# Nanobody design against a Ruminiclostridium DUF2634 domain-containing protein

Target, a DUF2634 domain-containing protein from Ruminiclostridium: MEIEDFVLDDHYYETEAEGVLVKIHKDSMNQNTVAYANKILDLYFYKKPEIIEYILNYCVLDFYEGNYNRDEILERLKEADIEIVNDRWGCLSWKKHDLDEHIIQVEFNDEMQLSYVSIES

Starting nanobody (both chains numbered sequentially): QVQLVESGGGLVQAGGSLRLSCAASGATFGKLNITWFRQAPGKEREFVAAVFPPGGNKTYLPSVKGRFTISRDNAKNTVYLQMSSLKPEDTAVYYCGGQRPGIRKSREDADYWGQGTQVTVSS

Structure prediction before any mutation:
């Protein structure tokens, strides 16, 4: 992704890369955050199985217990959006999944170290 | 329900070390985000360090990074805060907090709280 690929939409500069919506907070947009976004996109695809296992094991399976099992969640989860807050951290968001109206999120920092997993309304 | 009990606080001279423990009982400890907070007299409670399951992912308050180390022992249902190079400004009541998976709460909040342990660093 190049800085010119991003289009301002409200509070975010947005583009789509490799089927993933990538958003950078408008107040943080510069060449450094674009470079970080490219690094995170590569790490996302490289680490995707581990990321999905993490969110399942530490939030999503428990949250959907009684409604969906592991295989049903995996089939319905779809692709994450990448949100870059600044050149040091951001979050992955599953918003357009086929489970319900909630947003599944996980925060990352540095080289895709995962931290808070949450469910948003 | 989860109960959290802190221990290991005390009086120490500047430059010294202490190890705090947060022992959990009652719930699935291994899935909790465990956070240490501190509160000095007349100040708001502040985040110190967090460890995320299974125990490799950690974050620190910038002023304690390199001096404090958080770790978790899932077999003992315990989180540790190893404090080194202590300064008078580290004087506070230290609290252990636990967050369950689910609806996100603020980083400064928790579902379960310990009662706290006093750390006093003399100059």
């Amino acid at each position: 992704m190049e800085i010119e690929d991003f289009v301002l939409d409200d509070h975010y500069y947005e583009t789509e890369a490799e089927g993933v919506l990538v958003k950078i907070h408008k107040d943080s947009m510069n060449q450094n955050t674009v470079a970080y976004a490219n690094k995170i996109l590569d790490l996302y695809f490289y680490k995707k199985p581990e990321i999905i296992e993490y969110i399942l094991n530490y939030c999503v399976l428990d949250f959907y217990e009684g409604n969906y099992n592991r295989d049903e969640i995996l089939e319905r989860l779809k692709e994450a959006d990448i949100e870059i807050v600044n050149d040091r951290w951001g979050c992955l968001s599953w918003k357009k999944h086929d489970l319900d109206e909630h947003i599944i999120q996980v925060e990352f920092n540095d080289e895709m170290q995962l931290s808070y997993v949450s469910i948003e309304s | 329900q989860v109960q959290l009990v802190e221990s290991g606080g005390g009086l120490v001279q500047a430059g010294g070390s202490l190890r705090l423990s947060c022992a959990a009982s009652g719930a699935t400890f291994g899935k909790l985000n465990i956070t240490w907070f501190r509160q000095a007299p007349g100040k708001e409670r502040e985040f110190v360090a967090a460890v995320f399951p299974p125990g490799g992912n950690k974050t620190y308050l910038p002023s304690v990074k390199g001096r404090f180390t958080i770790s978790r022992d899932n077999a003992k249902n315990t989180v540790y805060l190893q404090m080194s190079s202590l300064k008078p400004e580290d004087t506070a009541v230290y609290y252990c907090g636990g967050q369950r998976p689910g609806i996100r709460k603020s980083r400064e909040d928790a579902d379960y709280w310990g009662q706290g342990t006093q750390v006093t660093v003399s100059s």

Nothing was tested at the bench, so all structures and effects on binding here are predictions.

## K58->P

Placing K58->P in CDR2 made a much poorer predicted binder. The lysine had no stable contact with the target, yet the proline variant could not be placed with confidence. Lost contacts did not explain this, though proline may have strained the loop in this sequence context.

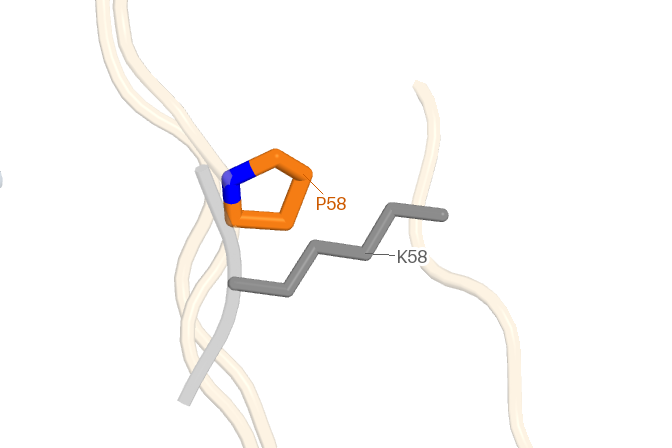
K58->P, with the old side chain gray and the new one orange; target residues, blue in these close-ups, are too distant to appear. Here and below, any dashes link polar atoms that lie close in one sampled model; some don't hold up in repeat predictions, and the text doesn't count them.

## N57->G

With N57->G in CDR2, the nanobody was a better predicted binder and became the baseline. The asparagine had rested against target L114 and hydrogen-bonded to its backbone, whereas glycine bonded to it backbone to backbone. Glycine's flexibility probably allowed this pairing. Binder R104 gained a salt bridge to target E120, while binder P53, P54 and I103 lost contacts with target Y54, Y58 and I119, respectively.

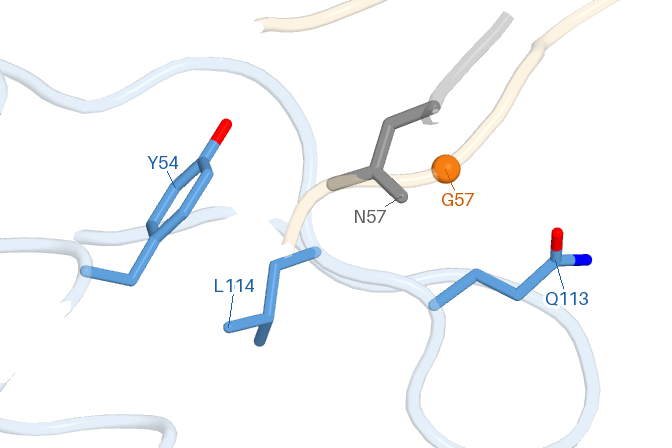
N57->G beside target Y54, Q113 and L114.

## P101->M + R107->K

This CDR3 pair gave a better predicted binder and was carried forward. Proline had lain against target Y58, and the longer methionine also reached Y116 and V117, plausibly burying more hydrophobic surface. Lysine preserved the arginine's salt bridge to target E107 and its contact with Y116. Binder R100 also paired with target D62. The contacts pointed toward methionine, but neither substitution was tried alone.

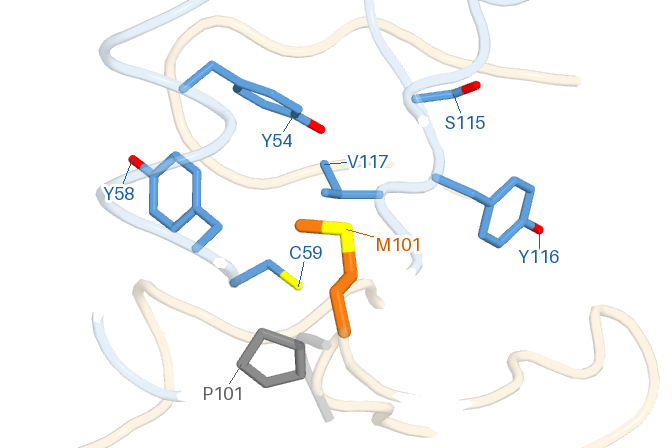
P101->M among target Y58, C59, Y116 and V117.

## N33->Q + M101->P

The candidate carrying N33->Q + M101->P was a much poorer predicted binder. In CDR1, glutamine settled against target Y116, which asparagine had only grazed. Proline at 101 kept target Y58 but gave up Y116 and V117. That shorter reach was a likely cost, although the glutamine may have contributed.

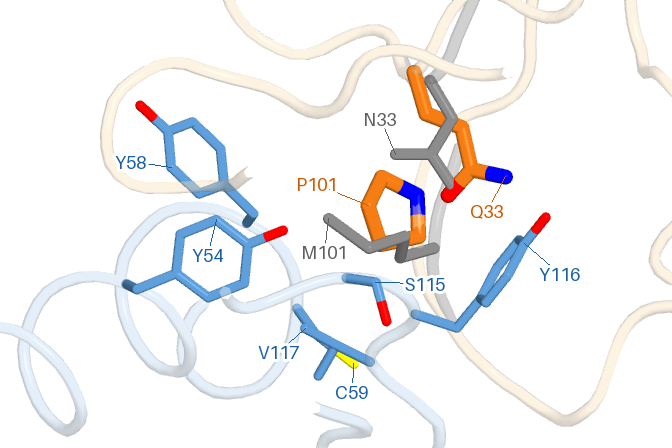
N33->Q + M101->P near target Y58, Y116 and V117.

## K58->P + R104->K

Together, K58->P + R104->K produced a better predicted binder, the new baseline. Binder K58 had skimmed target N109 and Q113, while proline made a backbone hydrogen bond to Q113. In CDR3, R104 had by now only brushed target I119. Lysine paired with the I119 backbone, lay along S118 and E120, and formed a salt bridge to E120.

The same proline had fared badly in the starting design. The neighboring binder G57 may now have accommodated it, or the lysine may have outweighed its cost.

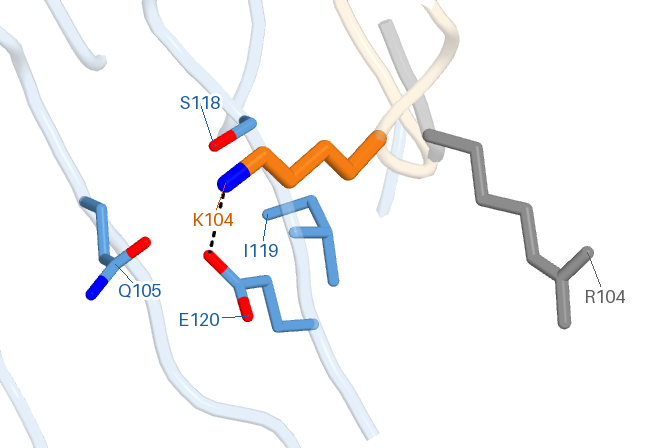
R104->K beside target S118, I119 and E120.

## P53->S + G102->V

A much poorer predicted binder came from P53->S + G102->V, with no reliable placement on the target. In the baseline, CDR2's P53 leaned on target Y58 and CDR3's G102 hydrogen-bonded to the backbone of target I119. Serine offers less nonpolar surface, and valine may have crowded the backbone pairing; either could have been responsible.

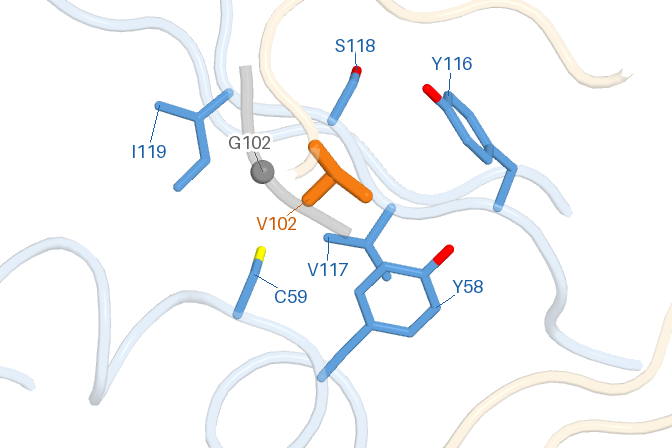
G102->V near target C59, V117, S118 and I119.

## G102->D + K104->N

G102->D + K104->N left the nanobody a much poorer predicted binder. Both positions lost their backbone bonds to target I119 and retained only glancing contacts. Neutral asparagine could not replace the salt bridge to target E120, and aspartate brought negative charge toward an acidic surface. Binder M101 and I103 also slipped off target Y116 and I119, respectively, suggesting that this stretch of CDR3 had loosened.

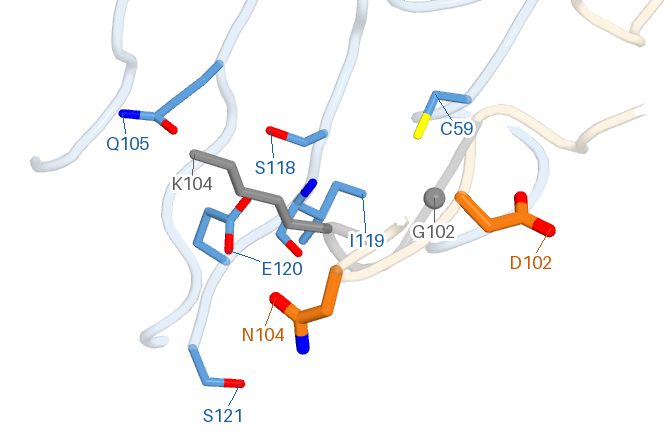
G102->D + K104->N near target C59, S118, I119 and E120.

## G30->A

After G30->A in CDR1, the candidate was about as good a predicted binder as the baseline, which was retained. Both residues merely grazed target Y58, so the added methyl apparently had little to do. Binder M101 lost contact with target Y116 at no evident cost.

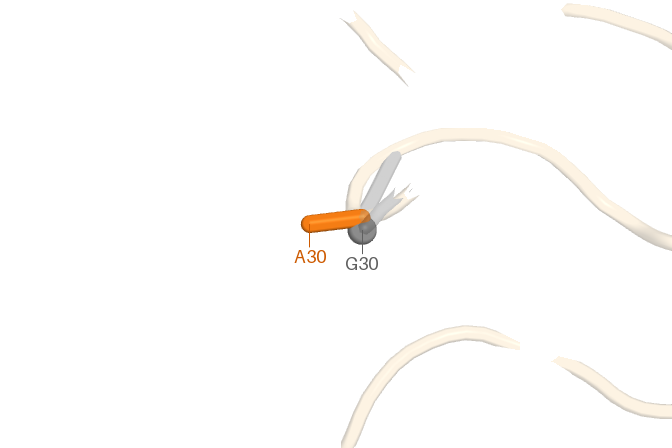
G30->A, with no target residue near enough to draw.

## P58->V + I103->R + K107->R

These substitutions yielded a poorer predicted binder. Valine lacked the proline's backbone bond to target Q113. Isoleucine at 103 had nestled against target F63 and I119, a hydrophobic patch that the charged arginine hardly engaged. Position 107 kept its contacts with target E107 and Y116, making it the least likely cause. Binder G102 gained a backbone bond to target V117, but binder K104 lost its hold on target S118 and I119.

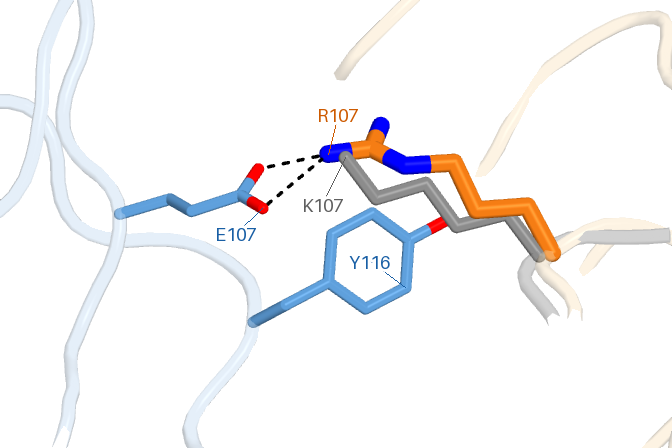
K107->R beside target E107 and Y116.

## M101->I

On its own, M101->I made a much poorer predicted binder. Methionine had spanned target Y58, C59, Y116 and V117, whereas isoleucine reached only Y58 and C59. Binder P54, R100 and I103 also lost contacts with target Y58, D62 and F63, respectively. Hydrophobicity alone was evidently insufficient, and the site seemed to need a long, flexible side chain.

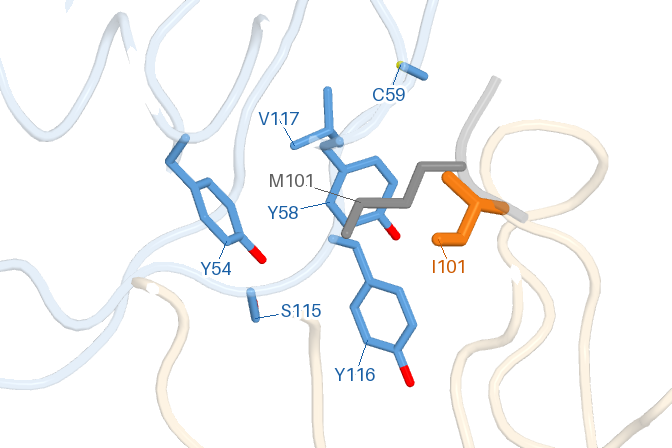
M101->I among target Y58, C59, Y116 and V117.

## N33->V + K107->R + A110->P

The nanobody with N33->V + K107->R + A110->P was a better predicted binder and replaced the baseline. Local contacts changed little: position 33 still grazed target Y116, position 107 still held target E107 and Y116, and CDR3 position 110 still made no lasting contact.

Elsewhere, binder P58 moved its backbone bond from target Q113 to N109, and framework K65 formed salt bridges to target D110 and E111. Subtle reshaping of the loops may have been responsible, but no single substitution could be credited.

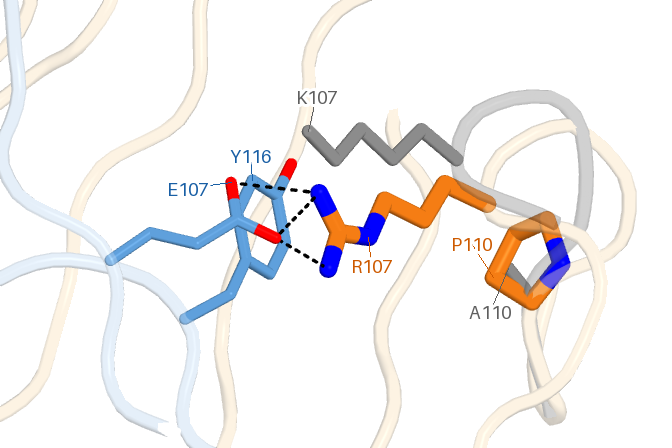
K107->R + A110->P, with target E107 and Y116.

## G56->P + T59->N + R107->Y

Combining G56->P + T59->N + R107->Y gave a much poorer predicted binder. Uncharged tyrosine forfeited the salt bridge to target E107 and scarcely met Y116. CDR2 positions 56 and 59 were peripheral before and after, but binder G57 lost its backbone bond to target L114, perhaps because the adjacent proline altered the loop. Binder K31 left target Y58, and binder P54 traded its hydrogen bond to that tyrosine for nonpolar contact.

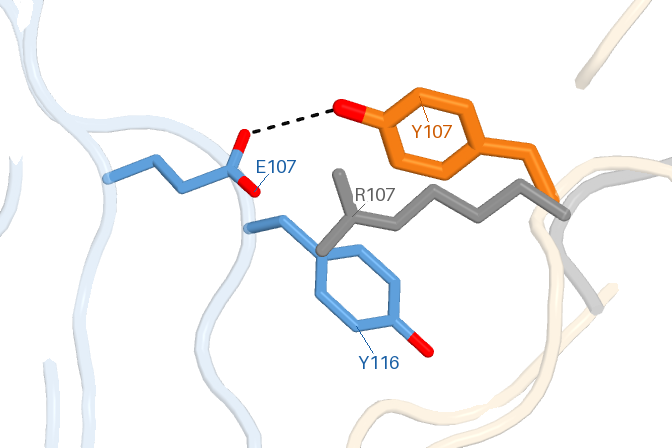
R107->Y beside target E107 and Y116.

## P54->V + G57->E + I103->R

P54->V + G57->E + I103->R resulted in a much poorer predicted binder whose position on the target was uncertain. The original residues had supplied a backbone bond to target Y58, backbone pairing with L114, and hydrophobic contact with F63 and I119, respectively. Glutamate may have disturbed that pairing or been repelled by nearby target E111, but the effects could not be separated.

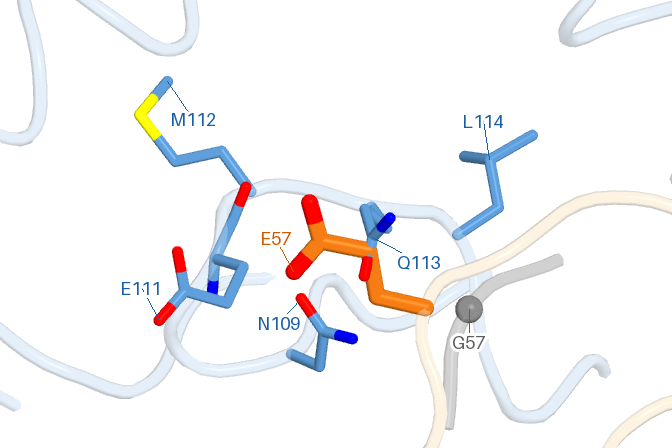
G57->E, overlaid on the baseline pose, near target N109, E111, Q113 and L114.

## G55->R + G102->K

With G55->R + G102->K, the candidate was a much poorer predicted binder and had no dependable docked structure. CDR2's G55 had only brushed target Y54 and L114, while binder G102 had paired with the backbone of target I119. Positive charge might seem suited to this acidic target, but there was probably too little room at one or both sites.

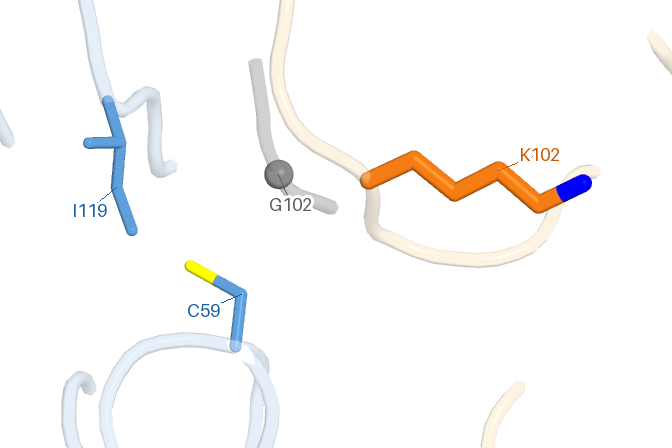
G102->K near target C59 and I119.

## K31->G + P54->L + G55->N

This combination was a much poorer predicted binder. Glycine in CDR1 removed the lysine's salt bridge to target D62 and its contact with Y58. Leucine lay against target Y54 and N57 but lacked the proline's backbone bond to Y58, and asparagine made no persistent contact. Binder P53, K65 and R100 also lost target Y58, E111 and D62, respectively, suggesting a broadly weakened fit.

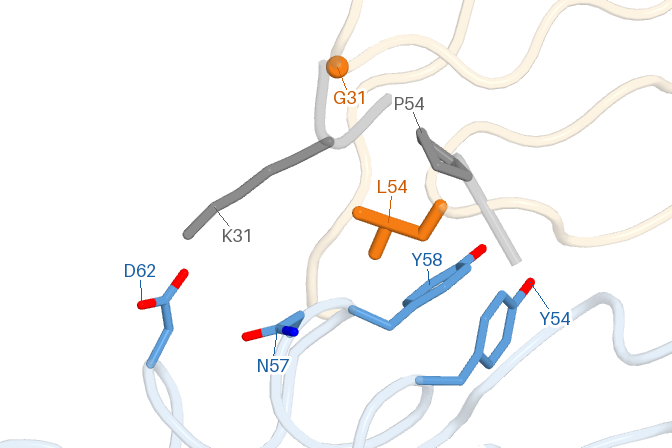
K31->G + P54->L near target Y54, N57, Y58 and D62.

## F52->D + T59->L

Changing CDR2 by F52->D + T59->L produced a much poorer predicted binder, with no trustworthy pose. Phenylalanine had covered target S115 and Y116, while threonine had only skimmed target N109 and S115. Replacing an aromatic contact with a negative charge was the likelier cause, though it was not isolated.

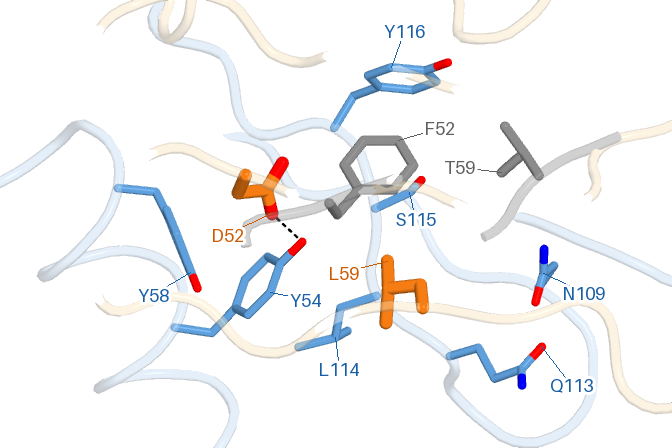
F52->D + T59->L near target N109, L114, S115 and Y116.

## G102->A

The single substitution G102->A gave a much poorer predicted binder. Alanine lost the backbone bond to target I119 and just grazed C59. Binder P58, K65 and K104 also lost contacts with target N109, E111 and S118, respectively. Even a methyl seemed too much here, consistent with the valine, aspartate and lysine candidates. The site probably needs glycine's small size or backbone freedom.

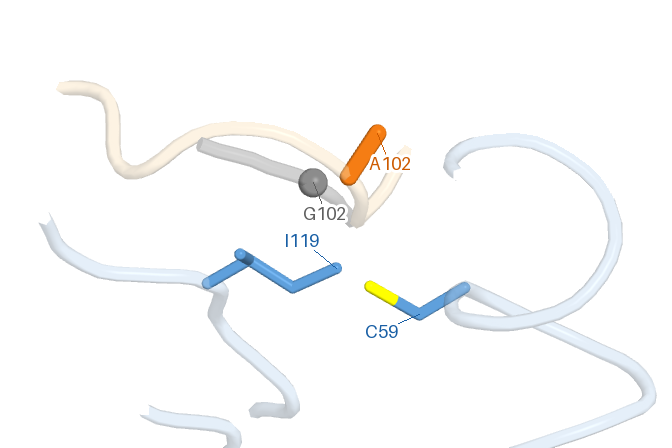
G102->A beside target C59 and I119.

## The final design

The best design carried N33->V + N57->G + K58->P + P101->M + R104->K + A110->P, with position 107 back to arginine. It was a much better predicted binder than the starting nanobody, and its interface was modelled with confidence.

Final sequence: QVQLVESGGGLVQAGGSLRLSCAASGATFGKLVITWFRQAPGKEREFVAAVFPPGGGPTYLPSVKGRFTISRDNAKNTVYLQMSSLKPEDTAVYYCGGQRMGIKKSREDPDYWGQGTQVTVSS

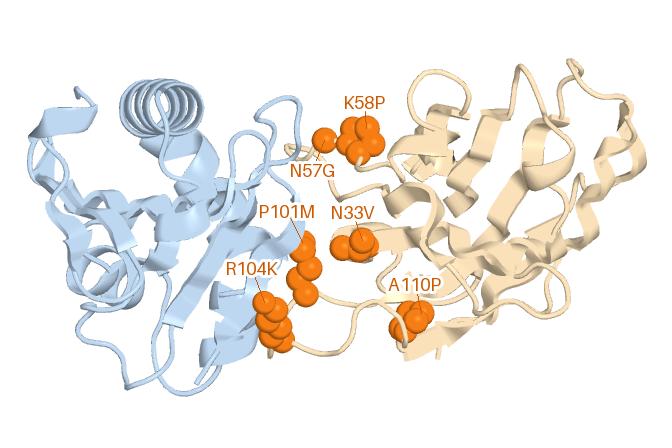
The final complex, with the target pale blue, the binder pale orange and side chains that differ from the start as orange spheres.

## What this target wants from a binder

The predictions favor backbone pairing with the target's L114–E120 strand: binder G57 with L114, and binder G102 and K104 with I119. Single substitutions support glycine at both 57 and 102.

They also favor a long, flexible hydrophobic residue at binder 101, where methionine links target Y58 on the helix to Y116 and V117 on the strand. Binder F52 covers target S115 and Y116, binder I103 meets target F63 and I119, and binder P53 and P54 engage target Y58. Binder P58 bonds to target N109, but was accepted only with G57 and K104 present.

Positive side chains are favored opposite the target's acids: binder K31 and R100 at D62, K65 at D110 and E111, K104 at E120, and arginine or lysine at 107 for E107.

The predictions argue most directly against adding a side chain at 102 or using isoleucine at 101. Charging binder positions 52 or 103 and removing salt bridges also look unfavorable, although that evidence came only from combined substitutions.